Client: Which surface does this minibinder cover on the HAD hydrolase-like protein from Bacillales?

The target is MLQALIFDMDGTLFQTDKILELSLDDTFDHLRSLQLWDTVTPIDKYREIMGVPLPKVWEALLPDHSIEIREQTDAYFLDRIIENIKSGKGSLYPNVKEIFTYIKENNCSIYIASNGLKEYLRAIVTYYALDKWVIE

The starting binder is QSVIDRFRDQAQRAYDALPSEAHRARVRDFVDKADPILRRLVARYGDNVTGVTLNVRPNGNFPGGWVIVDIDDDDDDQ

Co-folded model of the target and the binder:
């Protein structure tokens, strides 16, 4: 009996919520440096809506800012996410590599199925060297 | 019932059990990306694909998910 295992990335292998919260703070540091924000990062509000599409996030967090500012903020946030992963500031969940090793030792195949941006997924796979276990 | 149909039935039950549209949307995205992988496995192994199990972990803002696909290896039977 062989098995193939298909894993989601976000919330299954990679601690996406942590990288998003870190990157949000970077993004609001940027807004503060531009004098477009003057208080703490609205992390509690973000946590309430984290699962919604990003345009809706910026509508909720930046309701009094222009569409142009929201779009610039979105681009900055996405760039910070990628760079924080490449800098090693993310985390896999505990024992992911041990579980992958066990699966491979039992002649099972590993796939990752995720709707994340290709660059985001590549950054995670590259930083954690998952390509040696993952077929796709 | 085919393995693909069983996978989709499990997906529907998982959607119905999730607490919010945001969770449902995320699990649907995973299921939609897992489906072509499952179809490639079915194309490769044919009737030897004997089982499929969808697992969903309804945790936090990013529900976890994975699929186990059972493939009968005829070489093991002695």
């Amino acid at each position: 009996m062989l098995q193939a295992l298909i894993f989601d990335m976000d919330g299954t292998l990679f601690q996406t919520d942590k990288i998003l919260e870190l990157s949000l703070d970077d993004t609001f540091d940027h807004l503060r440096s531009l004098q477009l924000w003057d208080t703490v990062t609205p992390i509690d509000k973000y946590r309430e809506i984290m699962g919604v599409p990003l345009p809706k996030v910026w509508e909720a967090l930046l309701p009094d800012h222009s569409i142009e500012i929201r779009e610039q903020t979105d681009a900055y946030f996405l760039d910070r996410i990628i760079e924080n992963i490449k800098s090693g500031k993310g985390s896999l969940y505990p024992n992911v590599k041990e579980i992958f090793t066990y699966i491979k030792e039992n002649n099972c195949s590993i796939y990752i199925a995720s709707n994340g941006l290709k660059e985001y997924l590549r950054a995670i796979v590259t930083y954690y060297a998952l390509d040696k276990w993952v077929i796709e | 019932q085919s393995v693909i149909d069983r996978f989709r039935d499990q997906a529907q039950r998982a959607y119905d059990a999730l607490p919010s549209e945001a969770h449902r949307a995320r699990v649907r995205d995973f299921v939609d990306k897992a489906d072509p992988i499952l179809r490639r496995l079915v194309a490769r192994y044919g009737d030897n694909v004997t089982g499929v199990t969808l697992n969903v972990r309804p945790n936090g803002n990013f529900p976890g998910g994975w699929v186990i696909v059972d493939i009968d290896d005829d070489d093991d039977d002695q």

Consultant: It covers the target's first strand, neighboring strand residues Y111 and A113, and a patch around T16, L20 and M50. The binder's second strand pairs with target L2 through D8, while its second helix lies alongside. All structures and outcomes here are computed, and none comes from an experiment.

Client: Taking the best design so far as the template, what do binder mutations F30Q and D73H do?

Consultant: Helix residue F30 rests against target I6, F7, D8 and A113, and loop residue D73 against target L2. The pair is computed to be strongly unfavorable. Q30 holds no steady contact, and H73 only grazes target M1 and L2. Losing the ring's packing is a likely cause, though neither mutation is isolated.

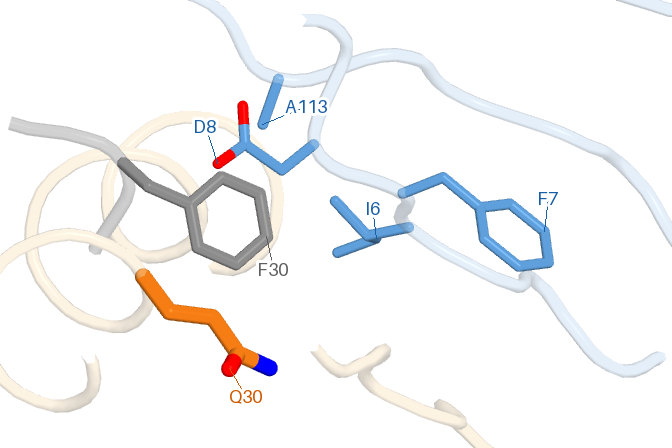
F30Q is shown with the old side chain gray, the new one orange, and target I6, F7, D8 and A113 blue. These views use one predicted model apiece and draw its polar contacts as dashes; a bond that most other predictions lack is treated as absent in the text.

Client: What about G65A?

Consultant: This strand glycine hydrogen-bonds through its backbone to target D8 and T12. Alanine is computed to be favorable and enters the template. Both bonds persist, and binder N61 gains one to the backbone of target R47. Being less flexible, alanine may steady the strand.

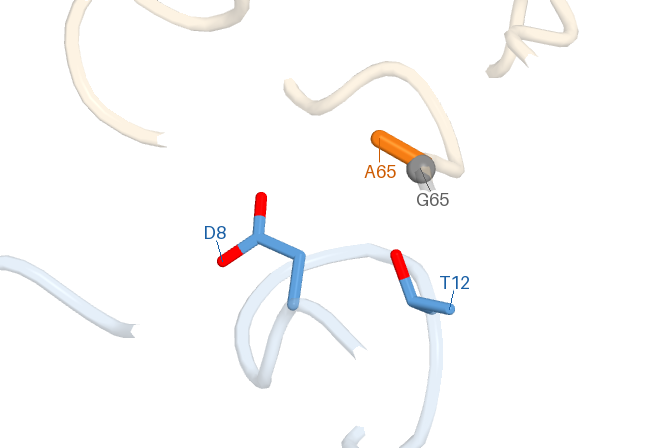
G65A is shown beside target D8 and T12.

Client: And A34L with I71F?

Consultant: Helix residue A34 grazes target I6 and A113, while strand residue I71 pairs with and leans on target L2. This variant is computed to be unfavorable. L34 adds no contact; F71 extends to target Q3 and A4, but binder L41 loses A4. The added bulk may crowd neighboring residues.

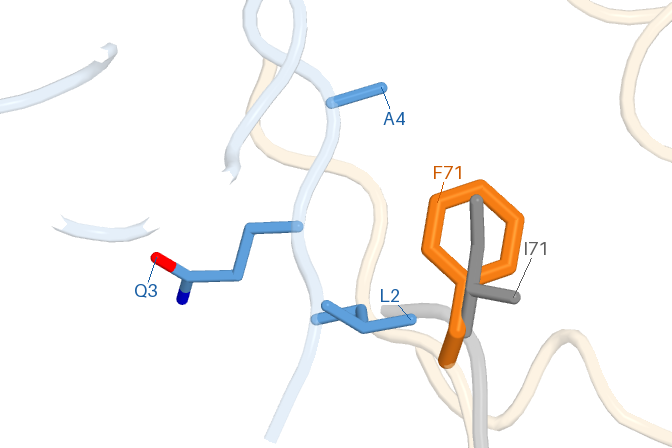
I71F appears with target L2, Q3 and A4.

Client: How do D29G and L41A fare?

Consultant: Both sit in the helix, where D29 touches target N115 and L41 touches target A4 and Y111. Together they are computed to be favorable, and both join the template. G29 and A41 make little or no contact, while binder A34 settles against target I6 and binder I37 loses target A113. The helix may seat differently, but the contacts don't clearly explain the gain.

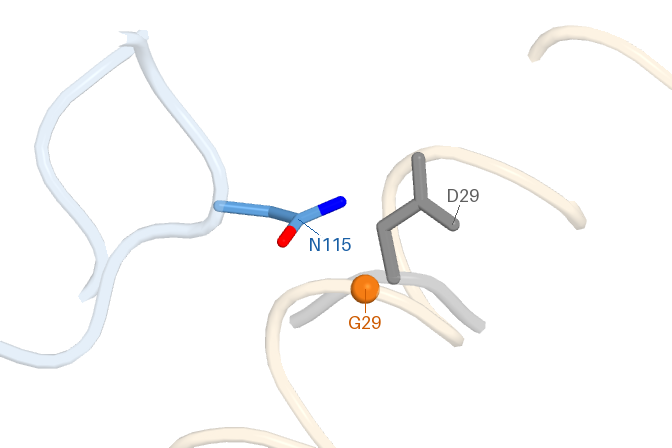
D29G is shown near target N115.

Client: What happens with F62R?

Consultant: In a binder loop, F62 lies against target D10, T16, D17, L20 and M50. Arginine there is computed to be unfavorable. It reaches target G11 and forms a salt bridge with D17 but gives up L20 and M50, suggesting that hydrophobic contact matters more here than the charge pair.

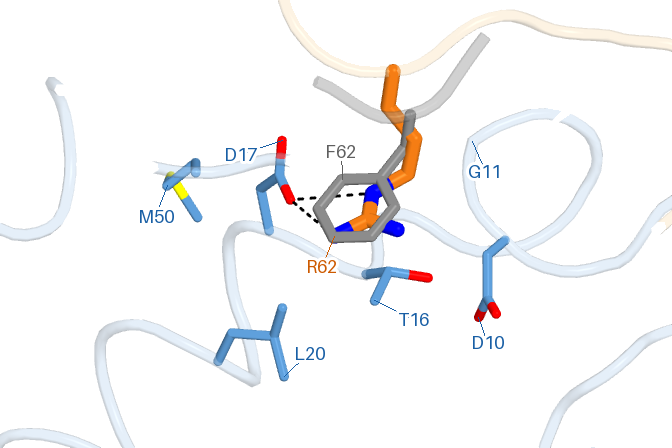
F62R appears among target D10, G11, T16, D17, L20 and M50.

Client: And F30H?

Consultant: F30 still covers target I6, F7, D8 and A113. The swap is computed to be about neutral, so the template stands. Histidine packs against the first three and hydrogen-bonds to the backbones of D8 and A113. A flat ring, even a polar one, seems to suit this site.

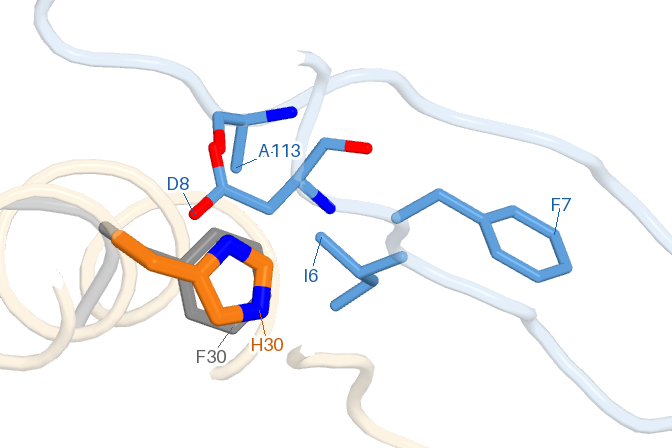
F30H is shown with target I6, F7, D8 and A113.

Client: What of G29L plus I71M?

Consultant: G29 only brushes target N115, and I71 sits against target L2. The combination is computed to be unfavorable. L29 gains packing and a backbone hydrogen bond with N115, and M71 adds target Q3, while binder N59 loses its bond to target Y93. Branched isoleucine may suit the strand better, but the cause is unresolved.

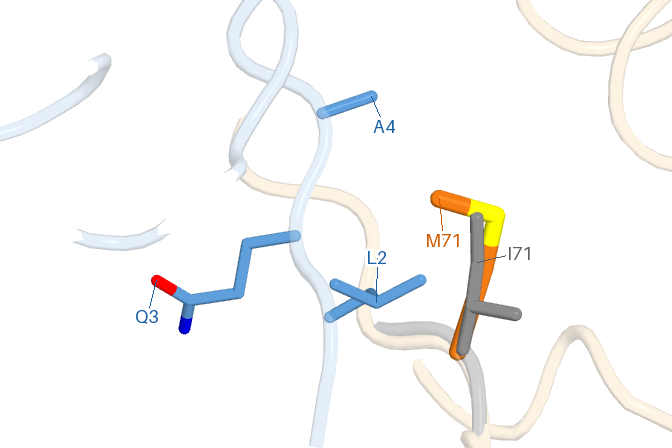
I71M appears beside target L2, Q3 and A4.

Client: How about R40V with D70E?

Consultant: Helix residue R40 forms a salt bridge with target E136; strand residue D70 touches target M1 and hydrogen-bonds to Q3. Changing both is computed to be unfavorable. V40 has no lasting contact, and E70 merely skims target M1, L2 and Q3. Valine's poor fit to helices may contribute.

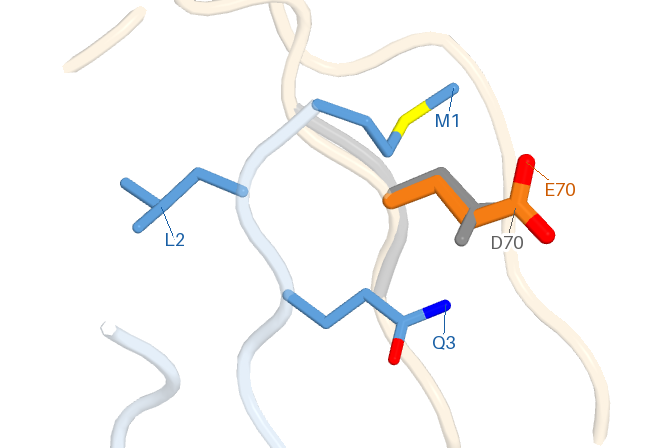
D70E is shown with target M1, L2 and Q3.

Client: And A34H with R40K?

Consultant: A34 nestles against target I6, and R40 pairs with target E136. This variant is computed to be markedly unfavorable. H34 still touches I6, but K40 loses the bridge, binder I37 leaves target Y111, and binder V67 leaves I6. A larger residue at 34 may wedge the surrounding packing apart.

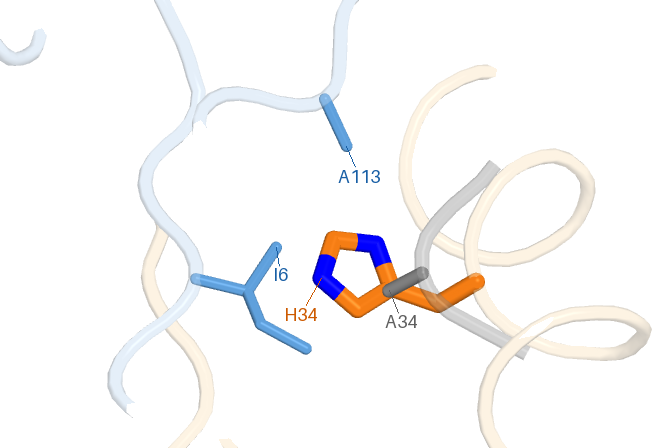
A34H appears near target I6 and A113.

Client: What does A65P do?

Consultant: The backbone of A65 bonds to target D8 and T12. Proline is computed to be highly unfavorable. Both bonds vanish, and the adjoining binder loop rearranges its contacts. Proline lacks an amide hydrogen and restricts the backbone, which probably breaks the strand pairing.

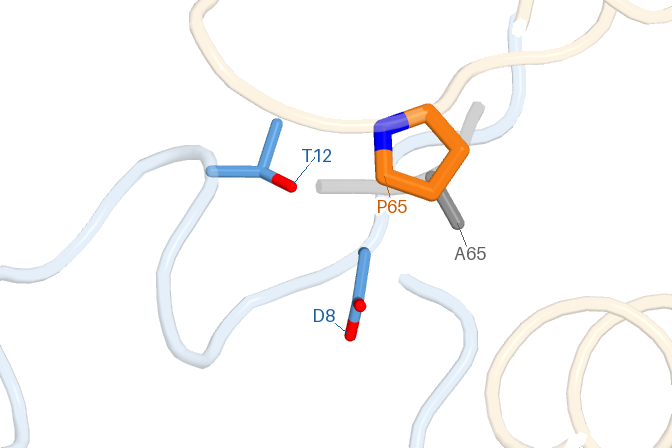
A65P is shown beside target D8 and T12.

Client: What about D70E alone?

Consultant: D70 contacts target M1 and Q3. On its own, the mutation is computed to make little difference and is not kept. E70 again only skims target M1 through Q3. The earlier penalty therefore seems to come from R40V or from the combination.

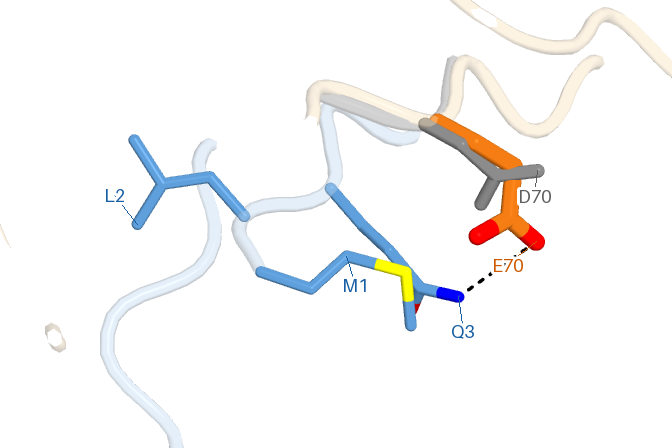
D70E appears alongside target M1, L2 and Q3.

Client: And G64R with I68V?

Consultant: In the strand, G64 lightly touches target G11 and T12, and I68 rests on target Q3 and L5. These mutations are computed to be favorable, and the template takes both. R64 hydrogen-bonds to the G11 backbone and packs against T12, while V68 keeps the same partners. The new arginine contacts are a plausible reason, though the credit cannot be divided.

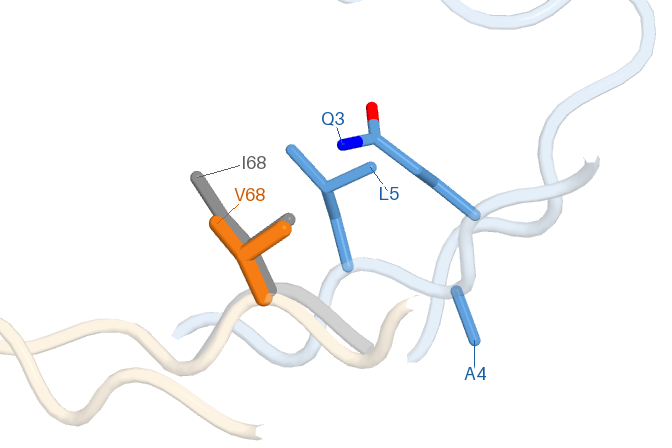
I68V is shown with target Q3, A4 and L5.

Client: How do K33R and F62I fare?

Consultant: Helix residue K33 lies along target A113, S114 and N115, and F62 covers the patch including target L20 and M50. The result is computed to be unfavorable. R33 keeps its partners, but I62 touches only target D10, G11, T16 and D17. As with arginine at 62, losing L20 and M50 may be the cost.

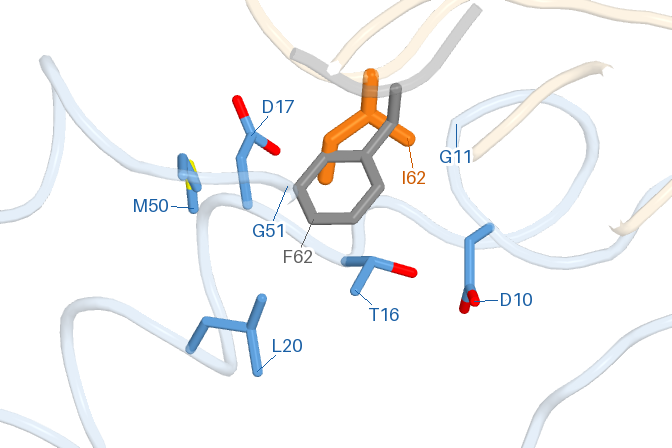
F62I appears among target D10, G11, T16, D17, L20, M50 and G51.

Client: What about F30V with Y45I?

Consultant: F30 spans target I6, F7, D8 and A113, while Y45, farther along the helix, grazes target L2. This pair is computed to be unfavorable. V30 retains only D8, I45 has no stable contact, and binder R40 loses its salt bridge. Valine is probably too short to replace the ring, although Y45I may contribute.

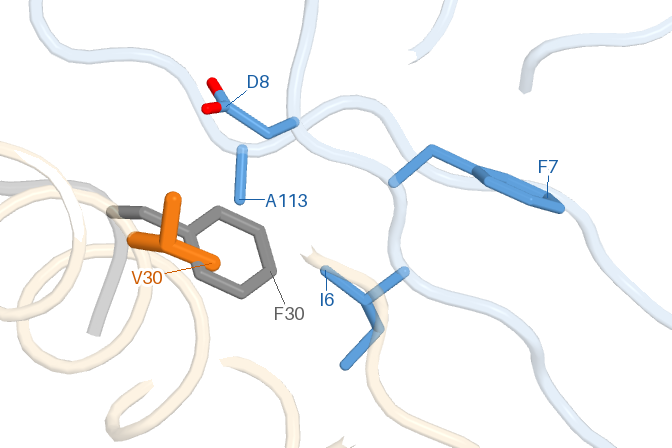
F30V is shown with target I6, F7, D8 and A113.

Client: And L38A?

Consultant: Helix residue L38 scarcely reaches target I6. Trimming it is computed to be roughly neutral, leaving the template unchanged. Alanine makes similarly faint contact, so this side chain appears peripheral to the interface.

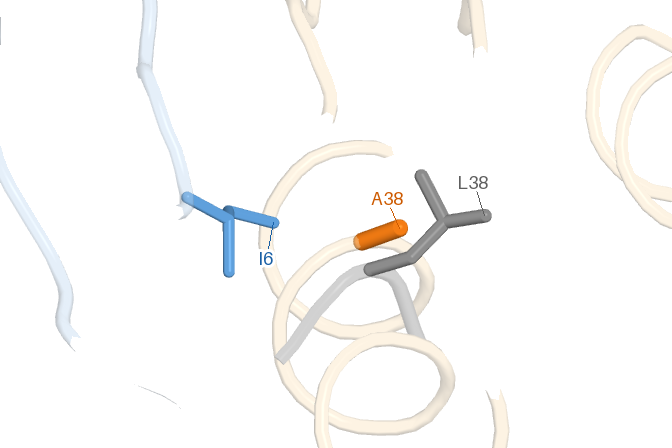
L38A appears near target I6.

Client: What does R40Q do?

Consultant: R40 supplies the salt bridge to target E136. Glutamine is computed to fare about the same and is not adopted. It has no steady target contact, so the bridge seems dispensable. Its loss alone is thus unlikely to explain the variants containing V40 or K40.

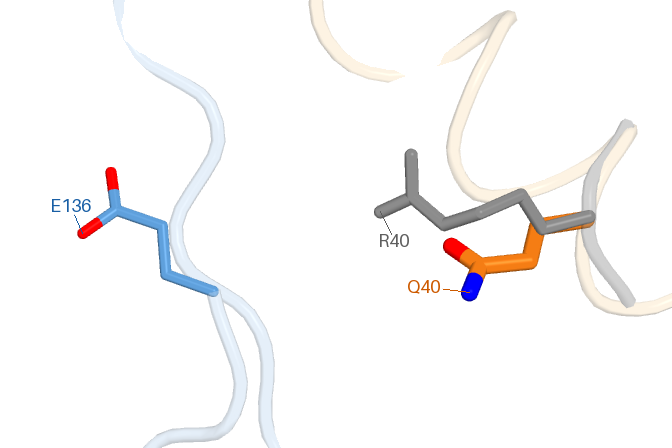
R40Q is shown with target E136.

Client: And K33R alone?

Consultant: K33 touches target A113, S114 and N115. The change is computed to be essentially neutral, and lysine stays. Arginine keeps those contacts and adds a hydrogen bond to N115 without evident benefit. This points to F62I as the likely liability in the earlier pair.

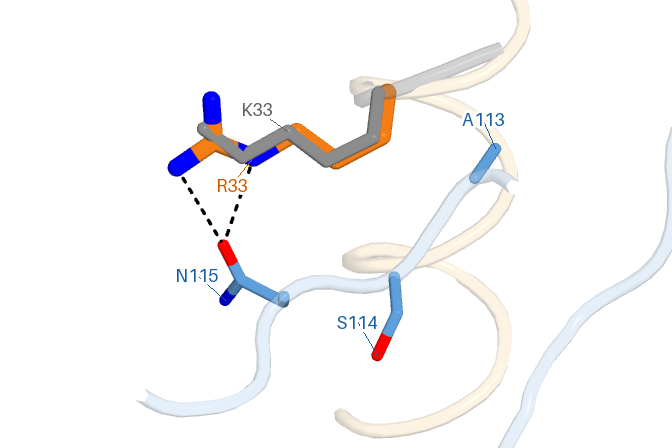
K33R appears beside target A113, S114 and N115.

Client: Which design comes out best overall?

Consultant: The template carrying D29G, L41A, G64R, G65A and I68V is computed to be far more favorable than the start, with a confidently predicted interface.

Its sequence is QSVIDRFRDQAQRAYDALPSEAHRARVRGFVDKADPILRRAVARYGDNVTGVTLNVRPNGNFPRAWVVVDIDDDDDDQ

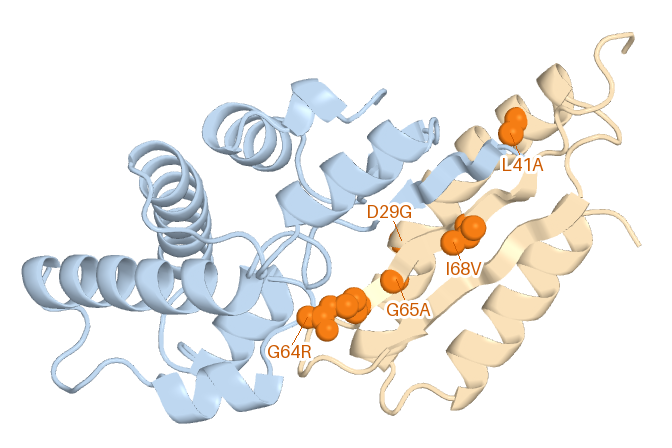
The whole final complex shows the target in pale blue and the binder in pale orange, with side chains that differ from the start as orange spheres.

Client: What does this target want from a binder?

Consultant: The predictions favor a strand whose positions 65, 67, 69 and 71 pair with target D8, I6, A4 and L2, with alanine preferred to glycine at 65. They also favor a ring at binder 30, either phenylalanine or histidine, and phenylalanine at 62 to reach target L20 and M50.

Evidence from paired mutations is less direct, but supports small residues at binder 29, 34 and 41, isoleucine at 71, and R64 together with V68. Binder positions 33, 38, 40 and 70 each tolerate a substitution. The predictions argue against proline at 65, removing either ring, and assuming that an extra salt bridge or hydrogen bond must help.